# Side-chain requirements of a minibinder for a Streptomyces helix-turn-helix protein

A binder at this site has to cover a largely hydrophobic, helical surface, where leucines and aromatic rings lie beside small residues and scattered polar groups. The chemical problem is to fit that uneven surface without crowding it, while leaving partners for any polar atoms shut away from water. The target is a sigma factor-like helix-turn-helix DNA-binding protein from Streptomyces lydicus, and the binder is a 78-residue miniprotein.

Target sequence: MTASLGYTAFRLLYEDVYLTYAERRLGDRQAASGAVLAAFGALSAVWGEVLSSSSPAAIAWQVLDHAVCAGRPECGTAQGVDALRDVLPAEQADAVLIHRCMGMSVREAAALMGIEESTLAALLRMAERNLPRG

Starting binder sequence: MLTFKEGFERAEELFSGYVDEVIESLEQGFDKEDIIEEAHSNIRSDEEIKKILREHPALHFPANLVLEAIRVFTLRWN

Co-folded model of the target and the binder:
Amino acid sequence: MTASLGYTAFRLLYEDVYLTYAERRLGDRQAASGAVLAAFGALSAVWGEVLSSSSPAAIAWQVLDHAVCAGRPECGTAQGVDALRDVLPAEQADAVLIHRCMGMSVREAAALMGIEESTLAALLRMAERNLPRG
Amino acid sequence: MLTFKEGFERAEELFSGYVDEVIESLEQGFDKEDIIEEAHSNIRSDEEIKKILREHPALHFPANLVLEAIRVFTLRWN
């Protein structure tokens, strides 16, 4: 019922960045707000389990991704809105979106996704190889 | 000796007390940077919190979240 202090702290620290990411993935502010609300609702419900996992940040990131995917319009055209995921594997697309498009440092992006900085740097390097040159 | 659930609940209680002290200091108009530094120093030197975190290393994640949230919350206070 009552949200834990740790969950409340997490939401305070990450809600805005989650909204920015969701908005870039969905192209619609209302859809992004709904996805983020769903993600935090899910995290609140299982916060104890998240904390006992080996990588709580990675679990939280996965919950957000699931909520964003569920928030995509099925009847509408999402052309170009989620373009990075059309041409890159999901992790590489997220790395590029967060680091290059949202302007977060490699350290900040890695923390957000719950992965090592070296893993994020590798994702960015692989993405540069896989992206069409324009 | 605490179980994970007991450690989690006790840590929540201790951190809530420090958050309450931060709010009281903000309401009294103390300097924001001094409030943050004092809260962080007191939490990091709290022997009971340190014991809980040694017994349950997984609790470092939410503990660090609360430390950073104290900073953000205090700086945003009106």
């Amino acid at each position: 019922m009552t949200a834990s202090l740790g969950y409340t702290a997490f939401r305070l620290l990450y809600e805005d960045v989650y909204l920015t990411y969701a908005e870039r993935r969905l192209g619609d502010r209302q859809a992004a707000s709904g996805a983020v609300l769903a993600a935090f609702g899910a995290l609140s419900a299982v916060w104890g389990e998240v904390l006992s996992s080996s990588s709580p940040a990675a679990i939280a990131w996965q919950v957000l991704d699931h909520a964003v995917c569920a928030g995509r319009p099925e009847c509408g055209t999402a052309q170009g809105v989620d373009a990075l995921r059309d041409v890159l594997p999901a992790e590489q697309a997220d790395a590029v979106l967060i680091h290059r498009c949202m302007g977060m440092s490699v350290r900040e992006a890695a923390a957000l996704m719950g992965i090592e900085e070296s893993t994020l740097a590798a994702l960015l390097r692989m993405a540069e190889r896989n992206l069409p040159r324009g | 000796m605490l179980t994970f659930k007991e450690g989690f609940e006790r840590a929540e209680e201790l951190f809530s007390g420090y958050v309450d002290e931060v709010i009281e200091s903000l309401e009294q108009g103390f300097d924001k940077e001094d409030i943050i530094e004092e809260a962080h120093s007191n939490i990091r030197s709290d022997e009971e919190i340190k014991k809980i975190l040694r017994e349950h290393p997984a609790l470092h994640f939410p503990a660090n979240l609360v430390l950073e949230a104290i900073r953000v919350f205090t700086l945003r206070w009106n």

All structures and binding changes described here come from a computational model that evaluates predicted interfaces, and none is measured.

The starting binder meets the target through helices 1 and 4. On helix 1, Phe8 rests against target Leu51, Val19 against target Leu5, and Glu12 against target Ser4 and Leu5. Helix 4 lays Phe61, Pro62, Leu65, Val66, Glu68, Ala69 and Val72 across a surface formed by target Leu5, Ala9, Phe10, Leu12, Leu13, Trp47, Leu51, Pro56 and Ala57. Each mutant is made from, and compared with, the template, meaning the best design up to that point.

## Phe15Met

The Phe15Met mutant is predicted to bind better than the starting design. This helix 1 residue only grazes target Leu5, both as phenylalanine and as methionine, so its own contacts do not explain the gain. Nearby, however, binder Glu12 acquires a hydrogen bond to target Ser4. Replacing a rigid ring with a flexible nonpolar chain may let this region settle more favorably against the target. Met15 is carried forward in the template.

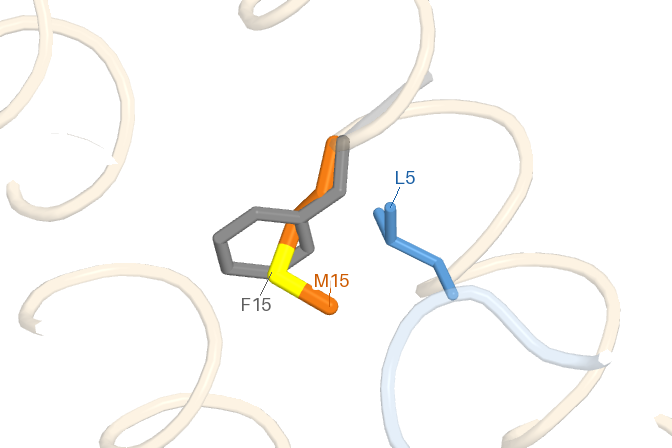
Phe15Met beside target Leu5, with the old side chain in gray, the new one in orange and the target in blue. In every panel, a dashed line is a polar contact in that particular model; only those that persist from model to model count as bonds in the text.

## Glu33Leu

Glu33Leu leaves computed binding essentially unchanged. The position lies on binder helix 2, where neither side chain makes steady contact with the target. Exchanging a charge for a hydrophobic group here gives the interface nothing new, and the template keeps Glu33.

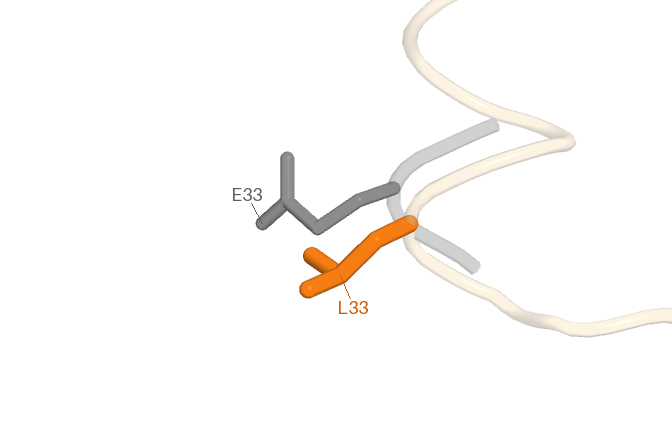
Glu33Leu, with no target residue near enough to be drawn.

## Ser16Ala

With Ser16Ala, the design ranks about level with the template. Serine and alanine both just brush target Leu5 from helix 1, which suggests that the hydroxyl contributes little to the interface. Ser16 is retained.

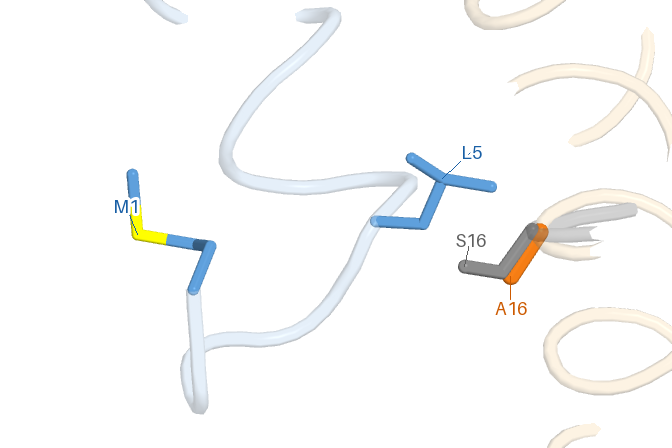
Ser16Ala near target Met1 and Leu5.

## Leu65Phe

Computed binding goes down sharply with Leu65Phe. From helix 4, leucine sits against target Phe10, Leu13 and Trp47. Phenylalanine keeps Phe10 and Leu13 and reaches Ala9 and Tyr14, but loses Trp47, while binder Val72 comes away from target Leu12. The larger, flat ring probably fits this space poorly and disturbs the seating of the helix, a cost that its new contacts do not repay. Leu65 stays.

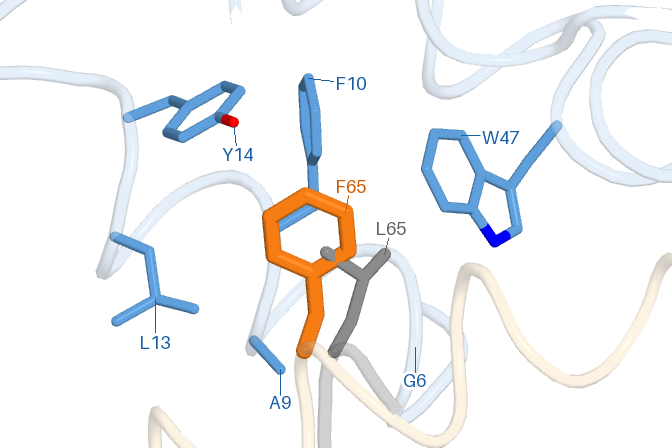
Leu65Phe among target Gly6, Ala9, Phe10, Leu13, Tyr14 and Trp47.

## Glu68Asn

The Glu68Asn mutant is predicted to bind about as well as the template. Both side chains lie against target Leu13 from helix 4. A leucine side chain offers no partner for a charge or an amide, so this is presumably a simple packing contact that the shorter, neutral residue also supplies. The mutation is not adopted.

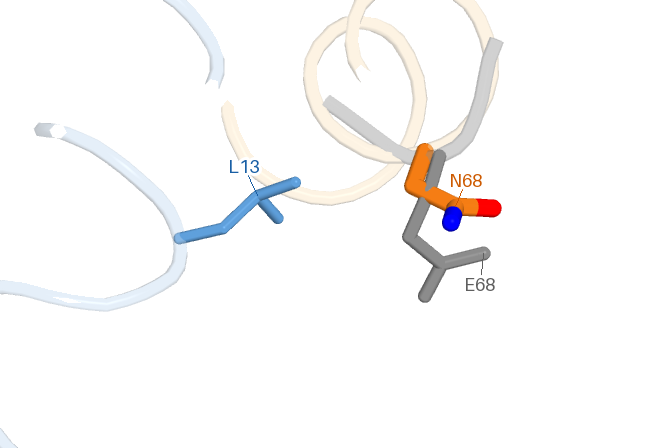
Glu68Asn next to target Leu13.

## Leu65Ala

Leu65Ala is expected to give a weaker binder. In place of leucine's packing against target Phe10, Leu13 and Trp47, alanine makes only glancing contact with Gly6, Ala9, Phe10 and Leu13. Binder Phe61 picks up target Trp47 and binder Val66 picks up target Ala9, but these adjustments apparently cannot replace the missing bulk. Together with the phenylalanine mutant, this points to a space suited to a medium-sized aliphatic side chain. The template keeps leucine.

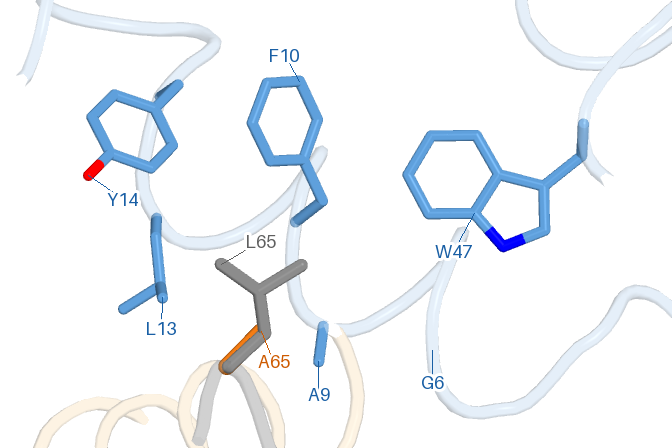
Leu65Ala with target Gly6, Ala9, Phe10, Leu13, Tyr14 and Trp47.

## Pro62Asn

Computed binding goes up with Pro62Asn. Proline at this helix 4 position packs against target Leu51. Asparagine preserves that contact and adds a hydrogen bond to target Trp47, although binder Leu65 loses its packing against target Leu13. Tryptophan is mostly hydrophobic, but its indole NH can donate a hydrogen bond, and a small amide is a natural partner. That bond is a plausible source of the gain. Asn62 joins Met15 in the template.

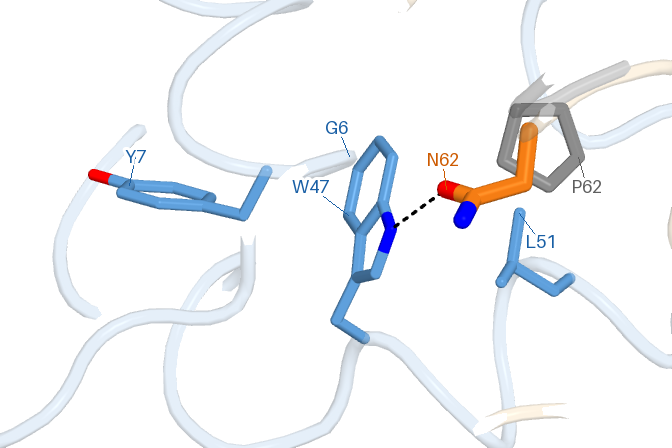
Pro62Asn near target Gly6, Tyr7, Trp47 and Leu51.

## Asn62Leu

The Asn62Leu mutant ranks worse than the template. Leucine is close to asparagine in size and still meets target Leu51, but its side chain cannot hydrogen-bond to Trp47. On helix 1, binder Val19 also loses target Leu5. The comparison suggests that polarity matters at position 62 despite the hydrophobic surroundings. Asn62 is kept.

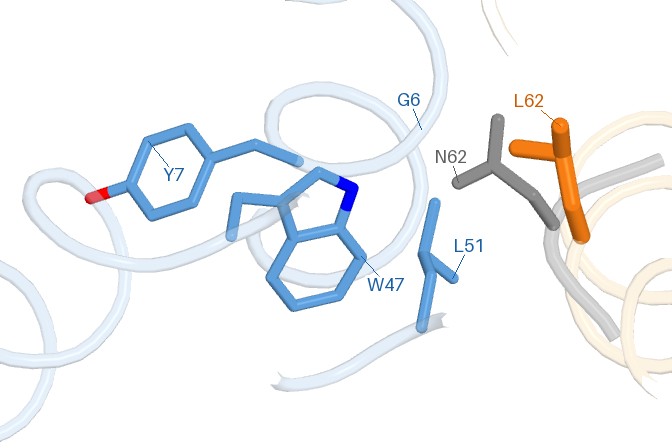
Asn62Leu alongside target Gly6, Tyr7, Trp47 and Leu51.

## Ala69Asn

Ala69Asn is predicted to bind worse. Both residues contact target Ala9 from helix 4, but in the mutant, binder Val19 parts from target Leu5 and binder Val72 from target Leu12. Alanine facing alanine allows helices to approach closely. The larger amide, which gains no hydrogen bond to the target, may hold them apart and loosen the surrounding packing. Ala69 remains.

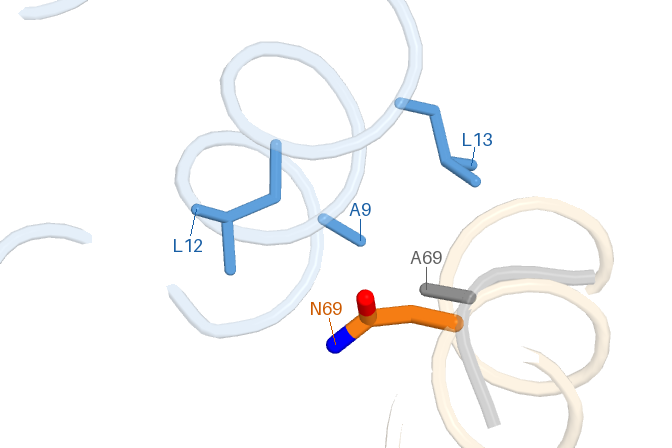
Ala69Asn opposite target Ala9, Leu12 and Leu13.

## Glu27Lys

Glu27Lys makes no appreciable difference to the ranking. This helix 1 position has no lasting contact with the target as either glutamate or lysine, so the reversed charge has no direct partner there. The template is unchanged.

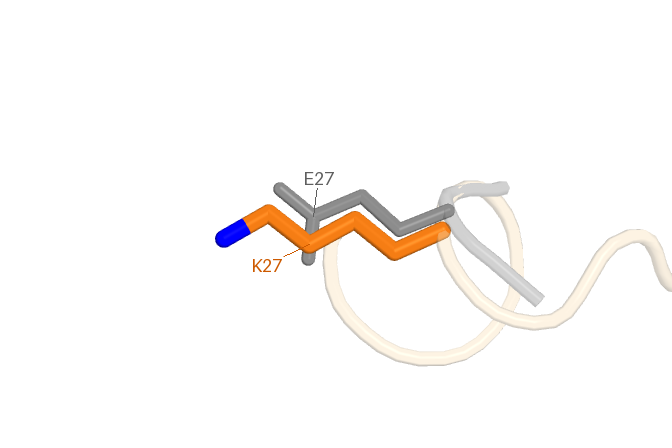
Glu27Lys, with no target residue within drawing distance.

## Glu27Arg

Computed binding also holds steady with Glu27Arg. Arginine can form several hydrogen bonds, but like glutamate it finds no stable contact with the target. Both basic substitutions suggest that the charge at this position matters little, and Glu27 stays.

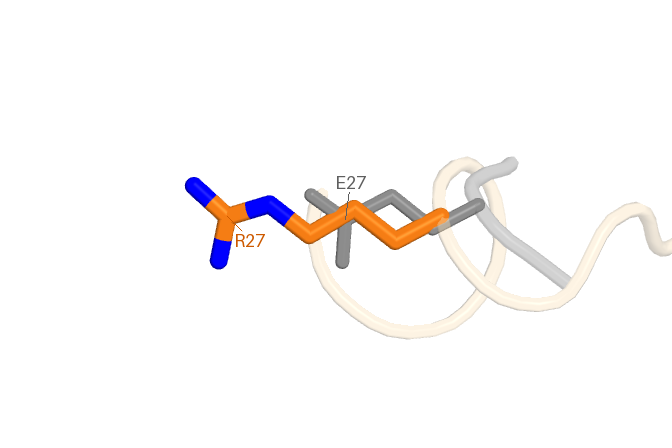
Glu27Arg, with no target residue close enough to appear.

## Glu12Met

The Glu12Met mutant is expected to be a much weaker binder. From helix 1, glutamate packs against target Ser4 and Leu5 and hydrogen-bonds to Ser4 and to the backbone of Leu5 and Gly6. Methionine retains only the packing against Leu5. These target residues lie where a loop enters a helix, a place where backbone NH groups typically lack partners and a carboxylate can cap them. Methionine has comparable length but cannot provide that cap, which probably explains the large loss. Glu12 is retained.

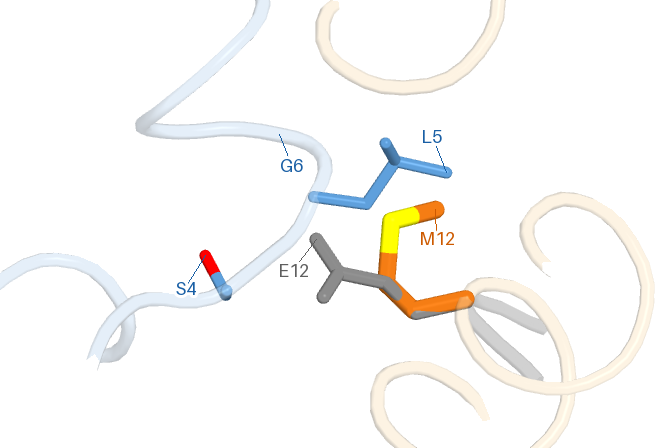
Glu12Met at target Ser4, Leu5 and Gly6.

## Leu59Ile

Leu59Ile lowers computed binding. Leucine on helix 4 lightly touches target Leu51, whereas isoleucine has no steady target contact. Farther along, binder Phe73 gains packing against target Leu12. The loss of so faint a contact does not readily explain the result, and branching closer to the backbone may instead alter how the helix sits within the binder. The template keeps Leu59.

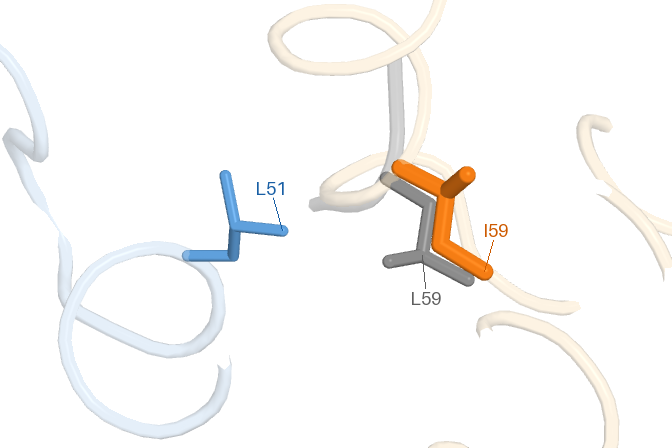
Leu59Ile near target Leu51.

## Phe61Ile

With Phe61Ile, the design ranks worse. In the template, this helix 4 ring spans target Trp47, Leu51, Pro56 and Ala57. Isoleucine holds on to Leu51 and Pro56 but no longer reaches Trp47 or Ala57. Hydrophobicity alone thus seems insufficient, as the patch appears to need the breadth of the aromatic ring. Phe61 stays.

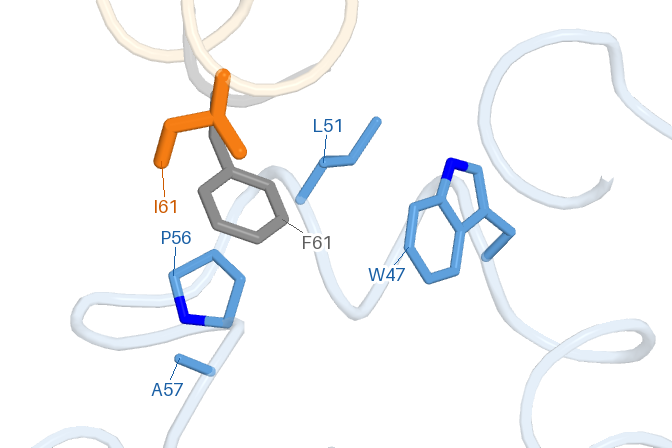
Phe61Ile against target Trp47, Leu51, Pro56 and Ala57.

## Asn62Phe

Asn62Phe is predicted to bind worse than the template. The ring keeps target Leu51 and extends to Leu5 and Gly6, but the hydrogen bond to Trp47 disappears. Binder Phe8 also loses target Trp47, and binder Glu12 loses its packing against target Ser4 and its bond to the Gly6 backbone. As with leucine, the missing polar partner is a likely cost, and the ring may additionally crowd the region that Glu12 caps. Asn62 remains in place.

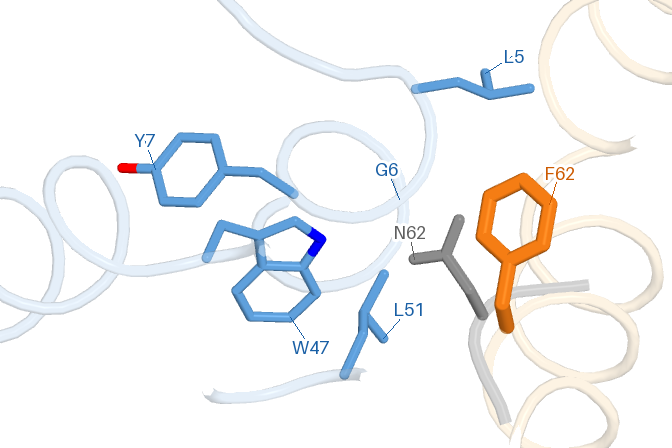
Asn62Phe among target Leu5, Gly6, Tyr7, Trp47 and Leu51.

## Ala58Leu

The Ala58Leu mutant ranks much the same as the template. Alanine on helix 4 only skims target Leu51, while leucine packs against target Ser52 and Ser53. These small polar residues probably offer little hydrophobic surface to bury, so the added contact brings no clear benefit. The mutation is not carried forward.

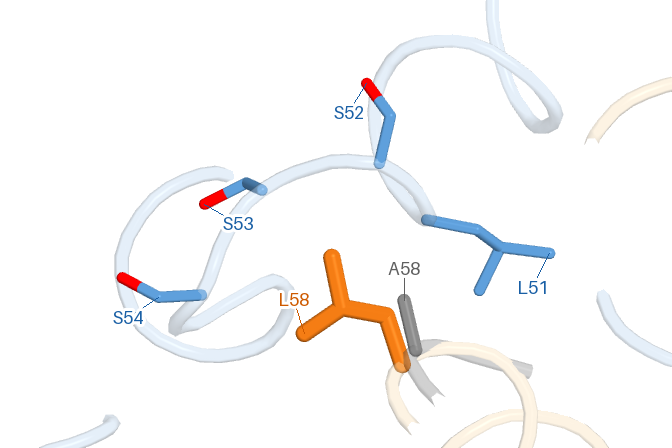
Ala58Leu beside target Leu51, Ser52, Ser53 and Ser54.

## The resulting design

The best design overall carries Phe15Met and Pro62Asn. It ranks far better than the starting binder, and its interface is predicted with confidence.

Final binder sequence: MLTFKEGFERAEELMSGYVDEVIESLEQGFDKEDIIEEAHSNIRSDEEIKKILREHPALHFNANLVLEAIRVFTLRWN

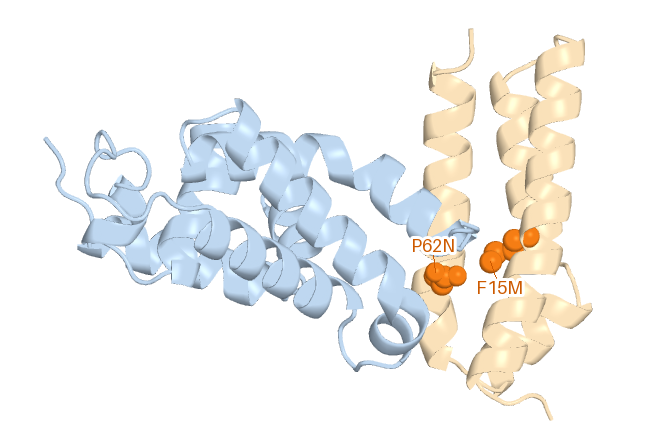
The whole final complex, with the target in pale blue, the binder in pale orange and the side chains that differ from the start as orange spheres.

## What the target asks of a binder

The predictions favor close hydrophobic packing anchored by well-placed polar groups. On the binder, Glu12 supplies a carboxylate for target Ser4 and the backbone of Leu5 and Gly6, and Asn62 supplies a compact amide for target Trp47. The hydrophobic replacements tried at these positions all lower computed binding.

The nonpolar positions need the appropriate size and shape. The favored choices are a broad aromatic ring at 61 over target Trp47, Leu51, Pro56 and Ala57, leucine at 65 against target Phe10 and Trp47, and a small alanine at 69 facing target Ala9. At the margins, methionine is preferred to phenylalanine at 15, and leucine to isoleucine at 59. Binder Phe4, Phe8, Val19, Val66 and Val72 complete the modelled packing, though their preferences are untested.

The mutations tried at 16, 27, 33, 58 and 68 make little predicted difference. What the predictions disfavor is removing the polar anchors, shrinking the side chain at 61 or 65, and placing a ring at 65 or a larger polar group at 69.